Engineer: This site on a fungal carbonic anhydrase mixes greasy leucine and phenylalanine side chains with charged and polar groups. A binder has to cover the former while leaving the latter a partner or access to water.

The target is: MSAHQDFTKHNETYAKERHRPNLPTPPSKKLLIVTCMDSRIDNFESLGLQLGEAHIIRNAGGCAKDALRSIVISQRLLGTREIALFHHTGCGLLTFTTPQLREKIKAELPPDDPNATKALNEIEFMEFNDLEESVRDDVKFLREHPLILKETSITGWLFRVEDGKIVQVL

The starting minibinder, 64 residues long, is: RKERFEGEDRERYLTLSTRIYEARRAAGDDGEKRARAEELKRMLRAFKEEGTNSLEEIRRELDQ

This is the structural model for those sequences.
Amino acid sequence: MSAHQDFTKHNETYAKERHRPNLPTPPSKKLLIVTCMDSRIDNFESLGLQLGEAHIIRNAGGCAKDALRSIVISQRLLGTREIALFHHTGCGLLTFTTPQLREKIKAELPPDDPNATKALNEIEFMEFNDLEESVRDDVKFLREHPLILKETSITGWLFRVEDGKIVQVL
Amino acid sequence: RKERFEGEDRERYLTLSTRIYEARRAAGDDGEKRARAEELKRMLRAFKEEGTNSLEEIRRELDQ
């Protein structure tokens, strides 16, 4: 069964019982979370956030470089001034190098497909080897980036998928 | 042949990555424990990048 086939039934209950209409567009805490798309992470419950309080950006690895466009929009159009950046234990970005992933994907492509090969070689996968260093590198990237507002408060964290606890790295 | 980092090997790799991270944190200022955790991290990275070492060998070293 396709997962979307249950969406309407569950959404009817959500809309009736849980949704909070009339929230303002800007996040009330002026807060932006950058974190991994890993399905084991629940940003709202794990951090005590309510609807309307923060922007949540999710990507593979919780990588700051991959979120830059959204961060700029969040700050410049919607007023956020605090960034909390999360990586997590057990992240898939720990498990490969770019050459390995490119070889794996290329082996799955049709033979003699130069357009697909070109597209593959243009992707930066942003893999990392050390959990805390990866957080420090991403926070440094944001602190030094000329488009990120200098007044921005930036903190870096690890989410532990094993027990749901967070650790502040910097 | 198994696909690299799929199924059992990926789960074992990720578990060891977390255990090594935790061992390094628990070491605090103990230079010997920190150096041991760093060596295990290098071994795990060599497994990922070169296929050298074994996940079972690394697990046994952590269990000590």

Analyst: All structures and outcomes here are computed, with each mutation's effect inferred from a predicted interface rather than measured. The binder meets the target with its N-terminal loop and first two helices. Each candidate is compared with the template, meaning the best design so far.

Engineer: Explain what L14K, in the binder's first helix, does to binding.

Analyst: It is predicted to impair binding severely. L14 rests against the target's G90, L94 and T95, while the lysine candidate cannot be placed reliably on the target. The likely problem is burying a charge where leucine supplies only hydrocarbon. L14 stays.

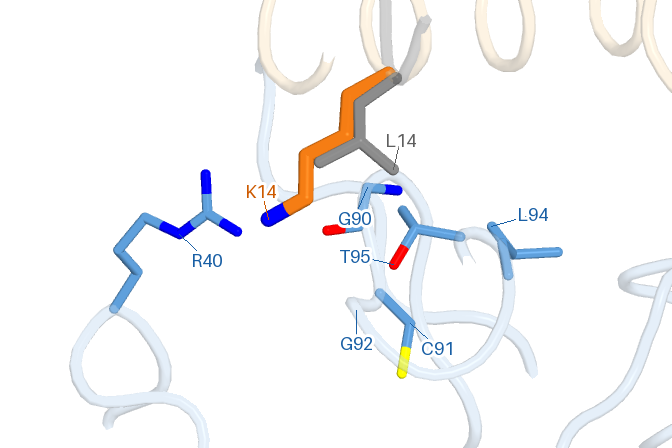
L14K overlaid on the template's pose, with the old side chain gray, the new one orange and target residues, including G90, L94 and T95, blue. Here and below, any dashes link polar atoms that lie close in one sampled model; the description keeps to bonds found in a majority of the models.

Engineer: If L14R were the only difference from the template, would binding remain the same?

Analyst: No, predicted binding falls sharply. Leucine's fit against target G90, L94 and T95 again gives way to an uncertain pose, so arginine's contacts are unknown. Its long, charged side chain probably suits this spot as poorly as lysine does.

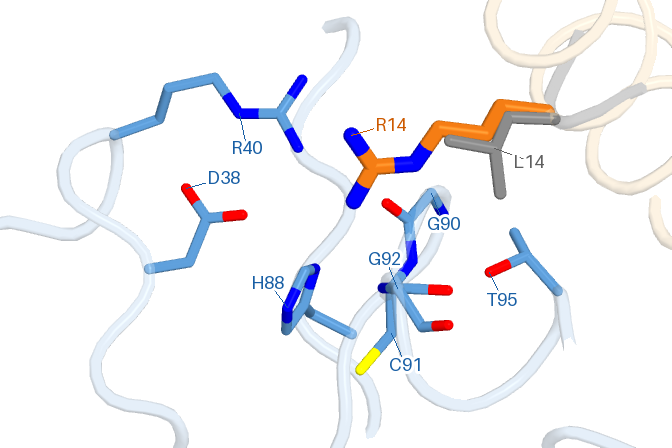
L14R overlaid on the template's pose, near target R40, G90, C91 and T95.

Engineer: Comment on whether R4V, in the binder's N-terminal loop, favours or disfavours binding.

Analyst: It favours binding in the prediction. Arginine only grazes target Q100, whereas valine nestles against both Q100 and K104. Those polar residues have hydrocarbon stems that a compact nonpolar group can cover, and removing a positive charge near K104 may also help. An unfavourable approach between binder E22 and target E162 disappears too. R4V enters the template.

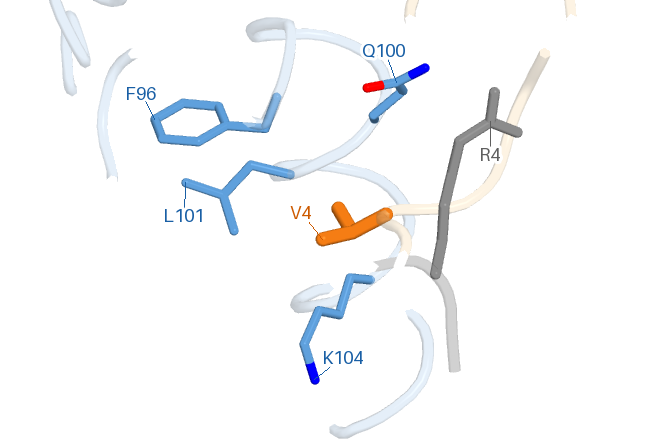
R4V with target F96, Q100, L101 and K104.

Engineer: Would dropping K2S, in the same loop, from the panel mean missing a better binder?

Analyst: No, it is expected to bind about the same. Lysine and serine each just brush target Q100, so shortening the side chain and removing its charge seems to disturb little. The template keeps K2.

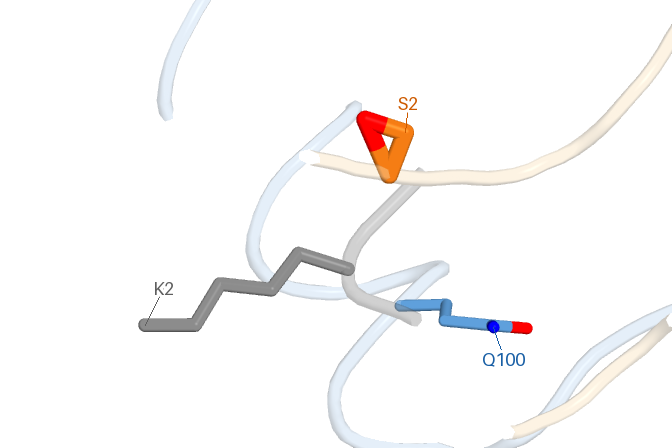
K2S beside target Q100.

Engineer: What does K2Y do to binding?

Analyst: It leaves predicted binding essentially unchanged. The glancing contact with target Q100 becomes a backbone hydrogen bond, and binder F5 settles against target F96 and K104. However, binder V4 leaves Q100 and K104, and binder Y21 loses its hydrogen bond to target E132. The gains and losses may cancel, and the template stands.

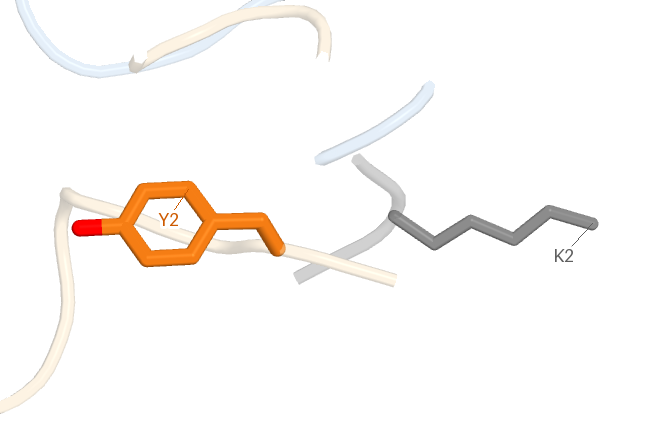
K2Y with the earlier binder overlaid on the new pose and no target residue near enough to draw.

Engineer: With Y21N in the first helix as the only change, would binding hold steady?

Analyst: No, it is predicted to drop steeply. Tyrosine lies across target L131, E132 and L158 and hydrogen-bonds to E132, while asparagine hardly reaches E132. A short amide can form hydrogen bonds, but it apparently cannot replace a broad ring covering the leucines. Y21 stays.

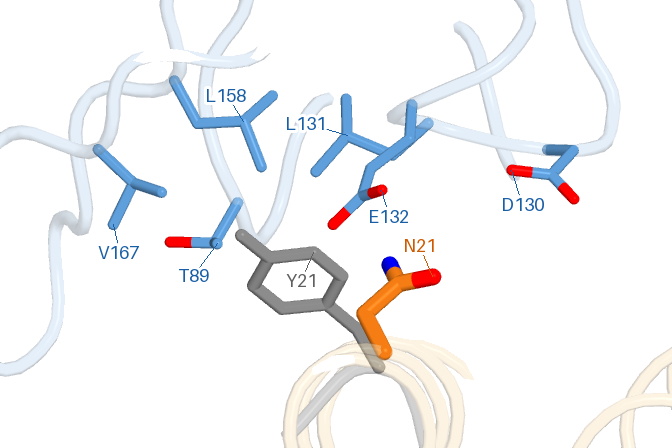
Y21N among target residues including L131, E132 and L158.

Engineer: Does F5I, in the binder's loop, favour or disfavour binding?

Analyst: It favours modelled binding. Phenylalanine leans on target T95 and isoleucine only skims it, so the local contact doesn't explain the gain. Next door, though, binder V4 now also reaches target F96 and L101. The smaller, branched residue may let the loop seat that valine better. F5I joins R4V in the template.

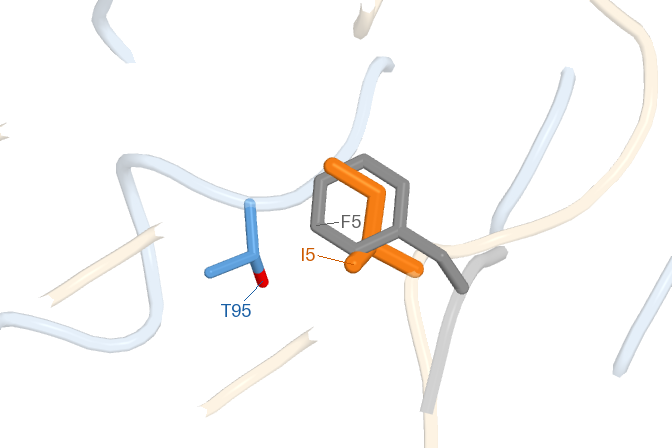
F5I beside target T95.

Engineer: If I leave Y21K off the panel, do I miss a better binder?

Analyst: No, drop it; computed binding declines greatly. Lysine still lies along target E132 and L158, but lacks tyrosine's contact with L131 and hydrogen bond to E132. Binder V4, Y13 and T18 also lose some packing. A positive charge near glutamate sounds attractive, yet covering the neighbouring nonpolar surface seems to matter more.

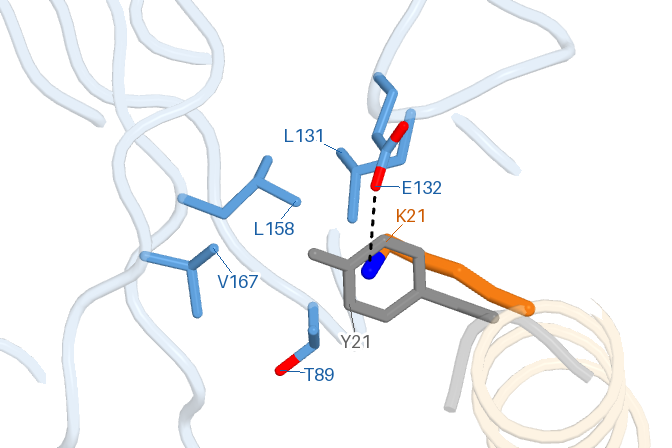
Y21K with target T89, L131, E132, L158 and V167.

Engineer: Explain how R25I, further along the first helix, affects binding.

Analyst: Predicted binding stays about level. Arginine forms a salt bridge with target E132 and rests on V167, while isoleucine merely grazes E132. Binder Y21 also loses its hydrogen bond, but binder I5 and K48 gain hydrogen bonds to the target backbone at T95 and F96. These may compensate, or the salt bridge may be worth little in water. R25 is retained.

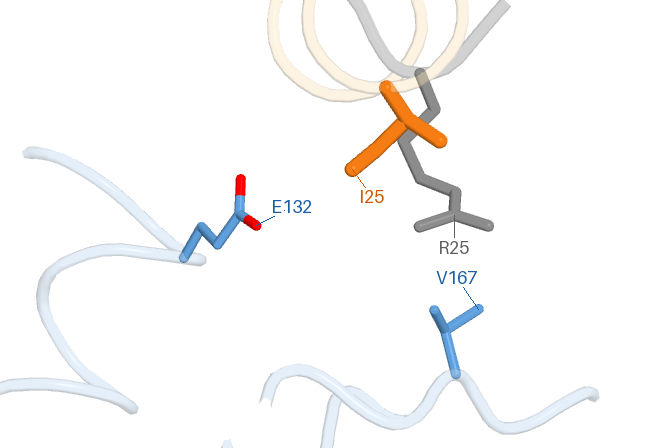
R25I with target E132 and V167.

Engineer: If the loop mutations K2P and E6F were the only differences, would binding remain the same?

Analyst: Yes, roughly, according to the prediction. Proline makes a backbone hydrogen bond to target Q100, which lysine only brushes, and binder R1 trades its own bond there for packing against target P99 and Q100. Binder E6's salt bridge to target K104 is lost, and phenylalanine finds no lasting partner. The pair doesn't reveal either mutation's separate effect, and neither is carried forward.

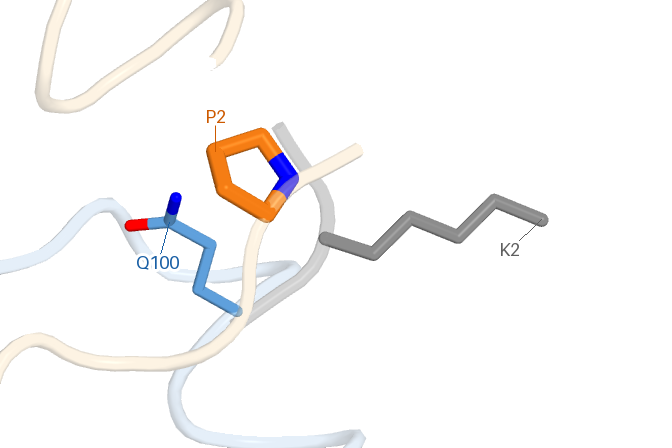
K2P beside target Q100.

Engineer: Comment on whether Y13F and T18S, together in the first helix, favour or disfavour binding.

Analyst: Together they favour predicted binding. Phenylalanine keeps the ring against target L94 and T95 but gives up tyrosine's hydrogen bond to the L94 backbone. Serine keeps threonine's hydrogen bond to target E162 while shedding its packing against T89 and E162. Binder E49, in the second helix, gains contact with target T97. Trimming a hydroxyl and a methyl may ease the fit, but the contacts offer no clear explanation, and neither mutation can take the credit alone. Both enter the template.

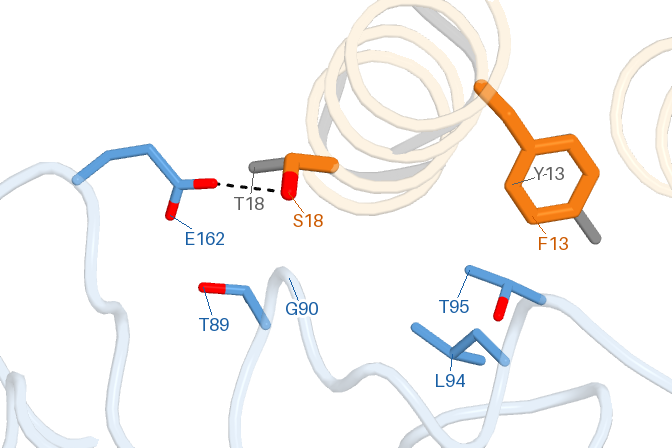
Y13F and T18S with target T89, G90, L94, T95 and E162.

Engineer: Would skipping K2N, back in the loop, cost me a better binder?

Analyst: No, its expected binding is about the same. Asparagine replaces lysine's faint touch on target Q100 with a backbone hydrogen bond. Tyrosine makes such a bond too without a predicted benefit, which suggests that this position contributes little. K2 remains.

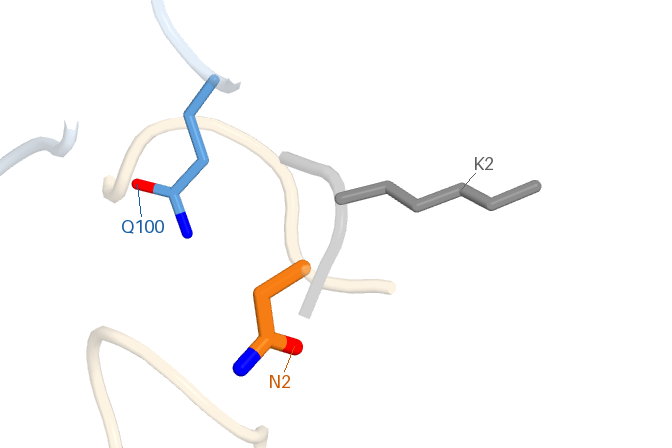
K2N beside target Q100.

Engineer: What does L14F in the first helix do to binding?

Analyst: It greatly impairs modelled binding. Phenylalanine keeps leucine's contacts with target G90, L94 and T95 and adds C91, while binder Y21 loses target L131 and binder E49 loses target T97. The bulkier ring may push the binder out of its seat, although the contacts alone don't account for so large a fall. Taken with lysine and arginine, this suggests that shape matters here as well as greasiness. Leucine stays.

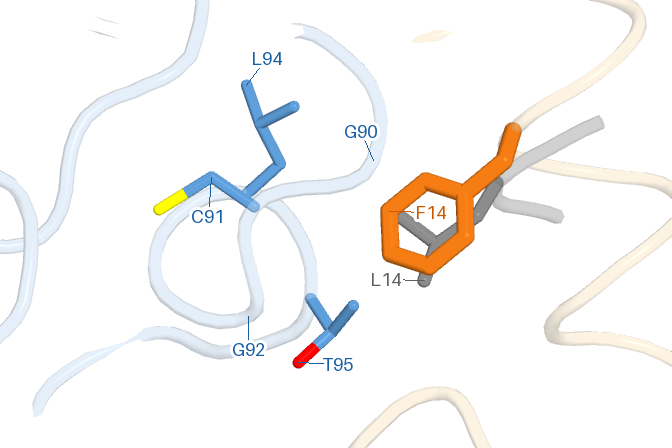
L14F with target G90, C91, G92, L94 and T95.

Engineer: If the candidate differed only by V4H in the loop, would binding be unchanged?

Analyst: No, it is predicted to decrease. Valine fits among target F96, Q100, L101 and K104, whereas histidine just skims Q100. The loop also loses R1's backbone hydrogen bond to Q100 and E6's salt bridge to K104. Like arginine, histidine is probably too large and polar to anchor here. The template keeps V4.

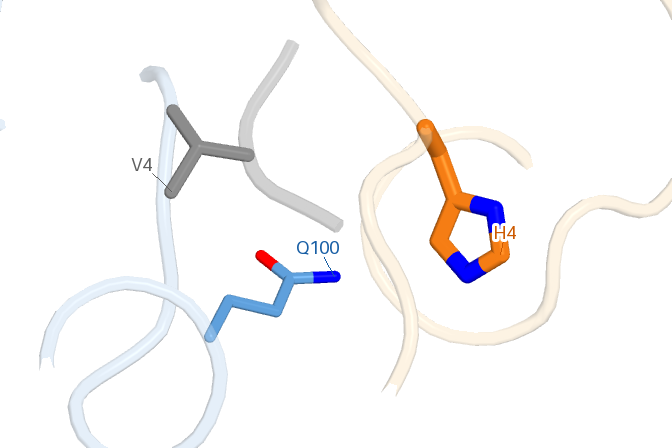
V4H near target Q100, with the earlier binder overlaid on the new pose.

Engineer: Is F13T, in the first helix, favourable or unfavourable for binding?

Analyst: It is strongly unfavourable in the prediction. Phenylalanine covers target L94 and T95, but threonine makes no consistent contact, and binder Y21 loses its hydrogen bond to target E132. Both tyrosine and phenylalanine reach this surface, so threonine is probably too short. F13 stays.

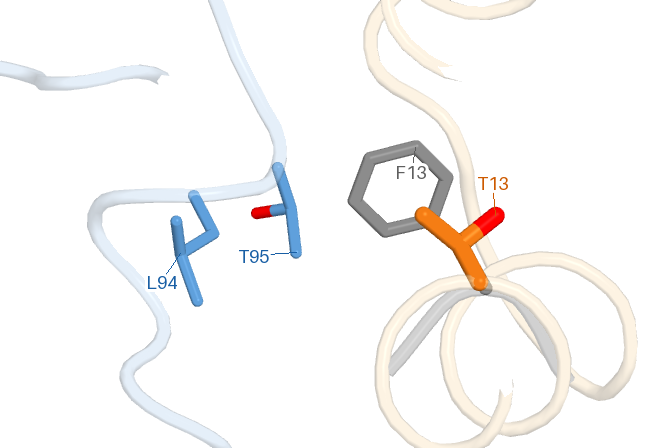
F13T with target L94 and T95.

Engineer: Would dropping S17M, in the same helix, mean missing a better binder?

Analyst: No, predicted binding declines, so it can go. Serine scarcely meets target L94 and methionine presses against it, but binder Y21's hydrogen bond to target E132 and binder E49's contact with target T97 disappear. The extra bulk may gain local contact at the expense of the wider fit.

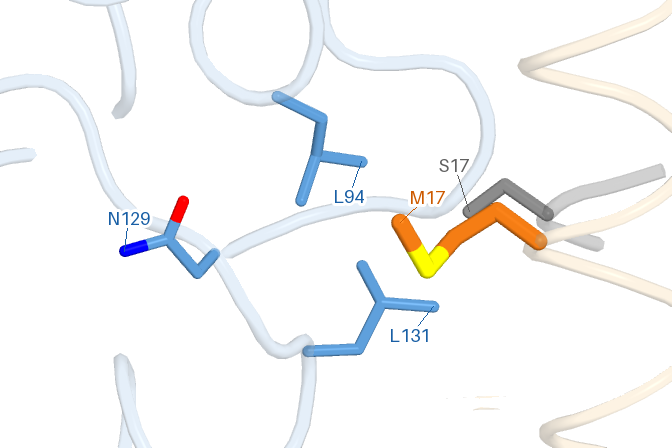
S17M with target L94, N129 and L131.

Engineer: Explain what Y21I does to binding.

Analyst: It impairs computed binding. Isoleucine holds on to target L131 and E132, but loses tyrosine's contacts with T89 and L158 and its hydrogen bond to E132. The setback is milder than those of asparagine and lysine against their own templates, suggesting that a nonpolar side chain does part of tyrosine's job. Y21 is kept.

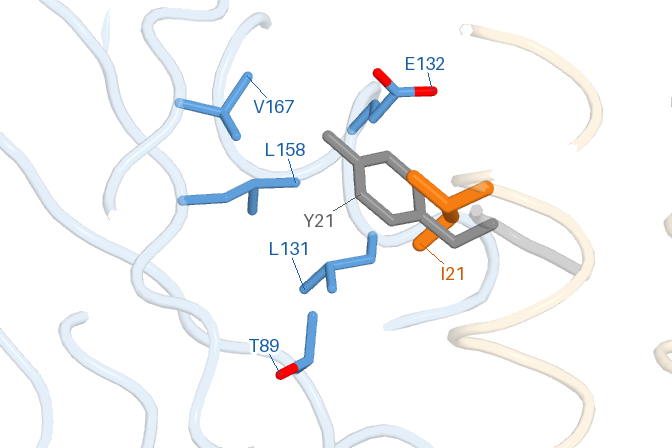
Y21I with target T89, L131, E132, L158 and V167.

Engineer: Which design ranks best overall?

Analyst: The template carrying R4V, F5I, Y13F and T18S. It is predicted to bind far better than the start, and its interface is modelled with confidence.

Its sequence is: RKEVIEGEDRERFLTLSSRIYEARRAAGDDGEKRARAEELKRMLRAFKEEGTNSLEEIRRELDQ

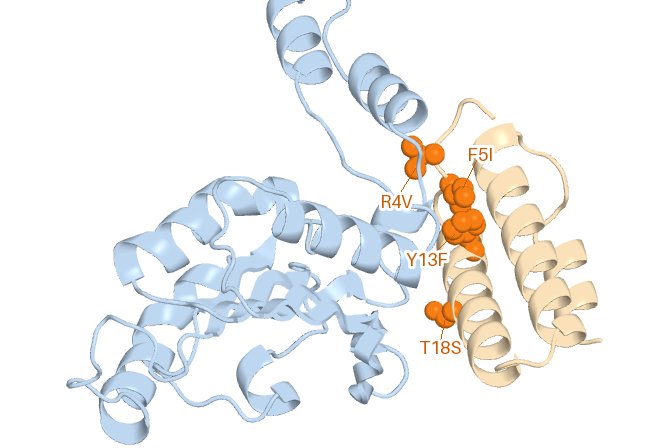
The whole final complex, with the target pale blue, the binder pale orange and the side chains that differ from the start as orange spheres.

Engineer: So what does this target want from a binder?

Analyst: The predictions favour well-fitted, largely nonpolar anchors. On the binder's first helix, that means an aromatic ring at 13 over target L94 and T95, leucine at 14 against G90, L94 and T95, and tyrosine at 21 to cover L131 and L158 while hydrogen-bonding to E132. In the loop, they favour a compact valine at 4 against target F96 and L101, with isoleucine beside it at 5. Serine is preferred to methionine at 17, and serine at 18 does well when paired with F13.

Around those anchors, binder E6 pairs with target K104, binder E22 with target R160, and binder R24 and K41 with target D130, while binder K48 hydrogen-bonds to the target's L94 backbone and N129. No candidate isolates what these are worth. Binder positions 2 and 25 tolerate the replacements tried. The predictions argue against charge or extra bulk at 14, large polar residues at 4, and giving up the rings at 13 or 21.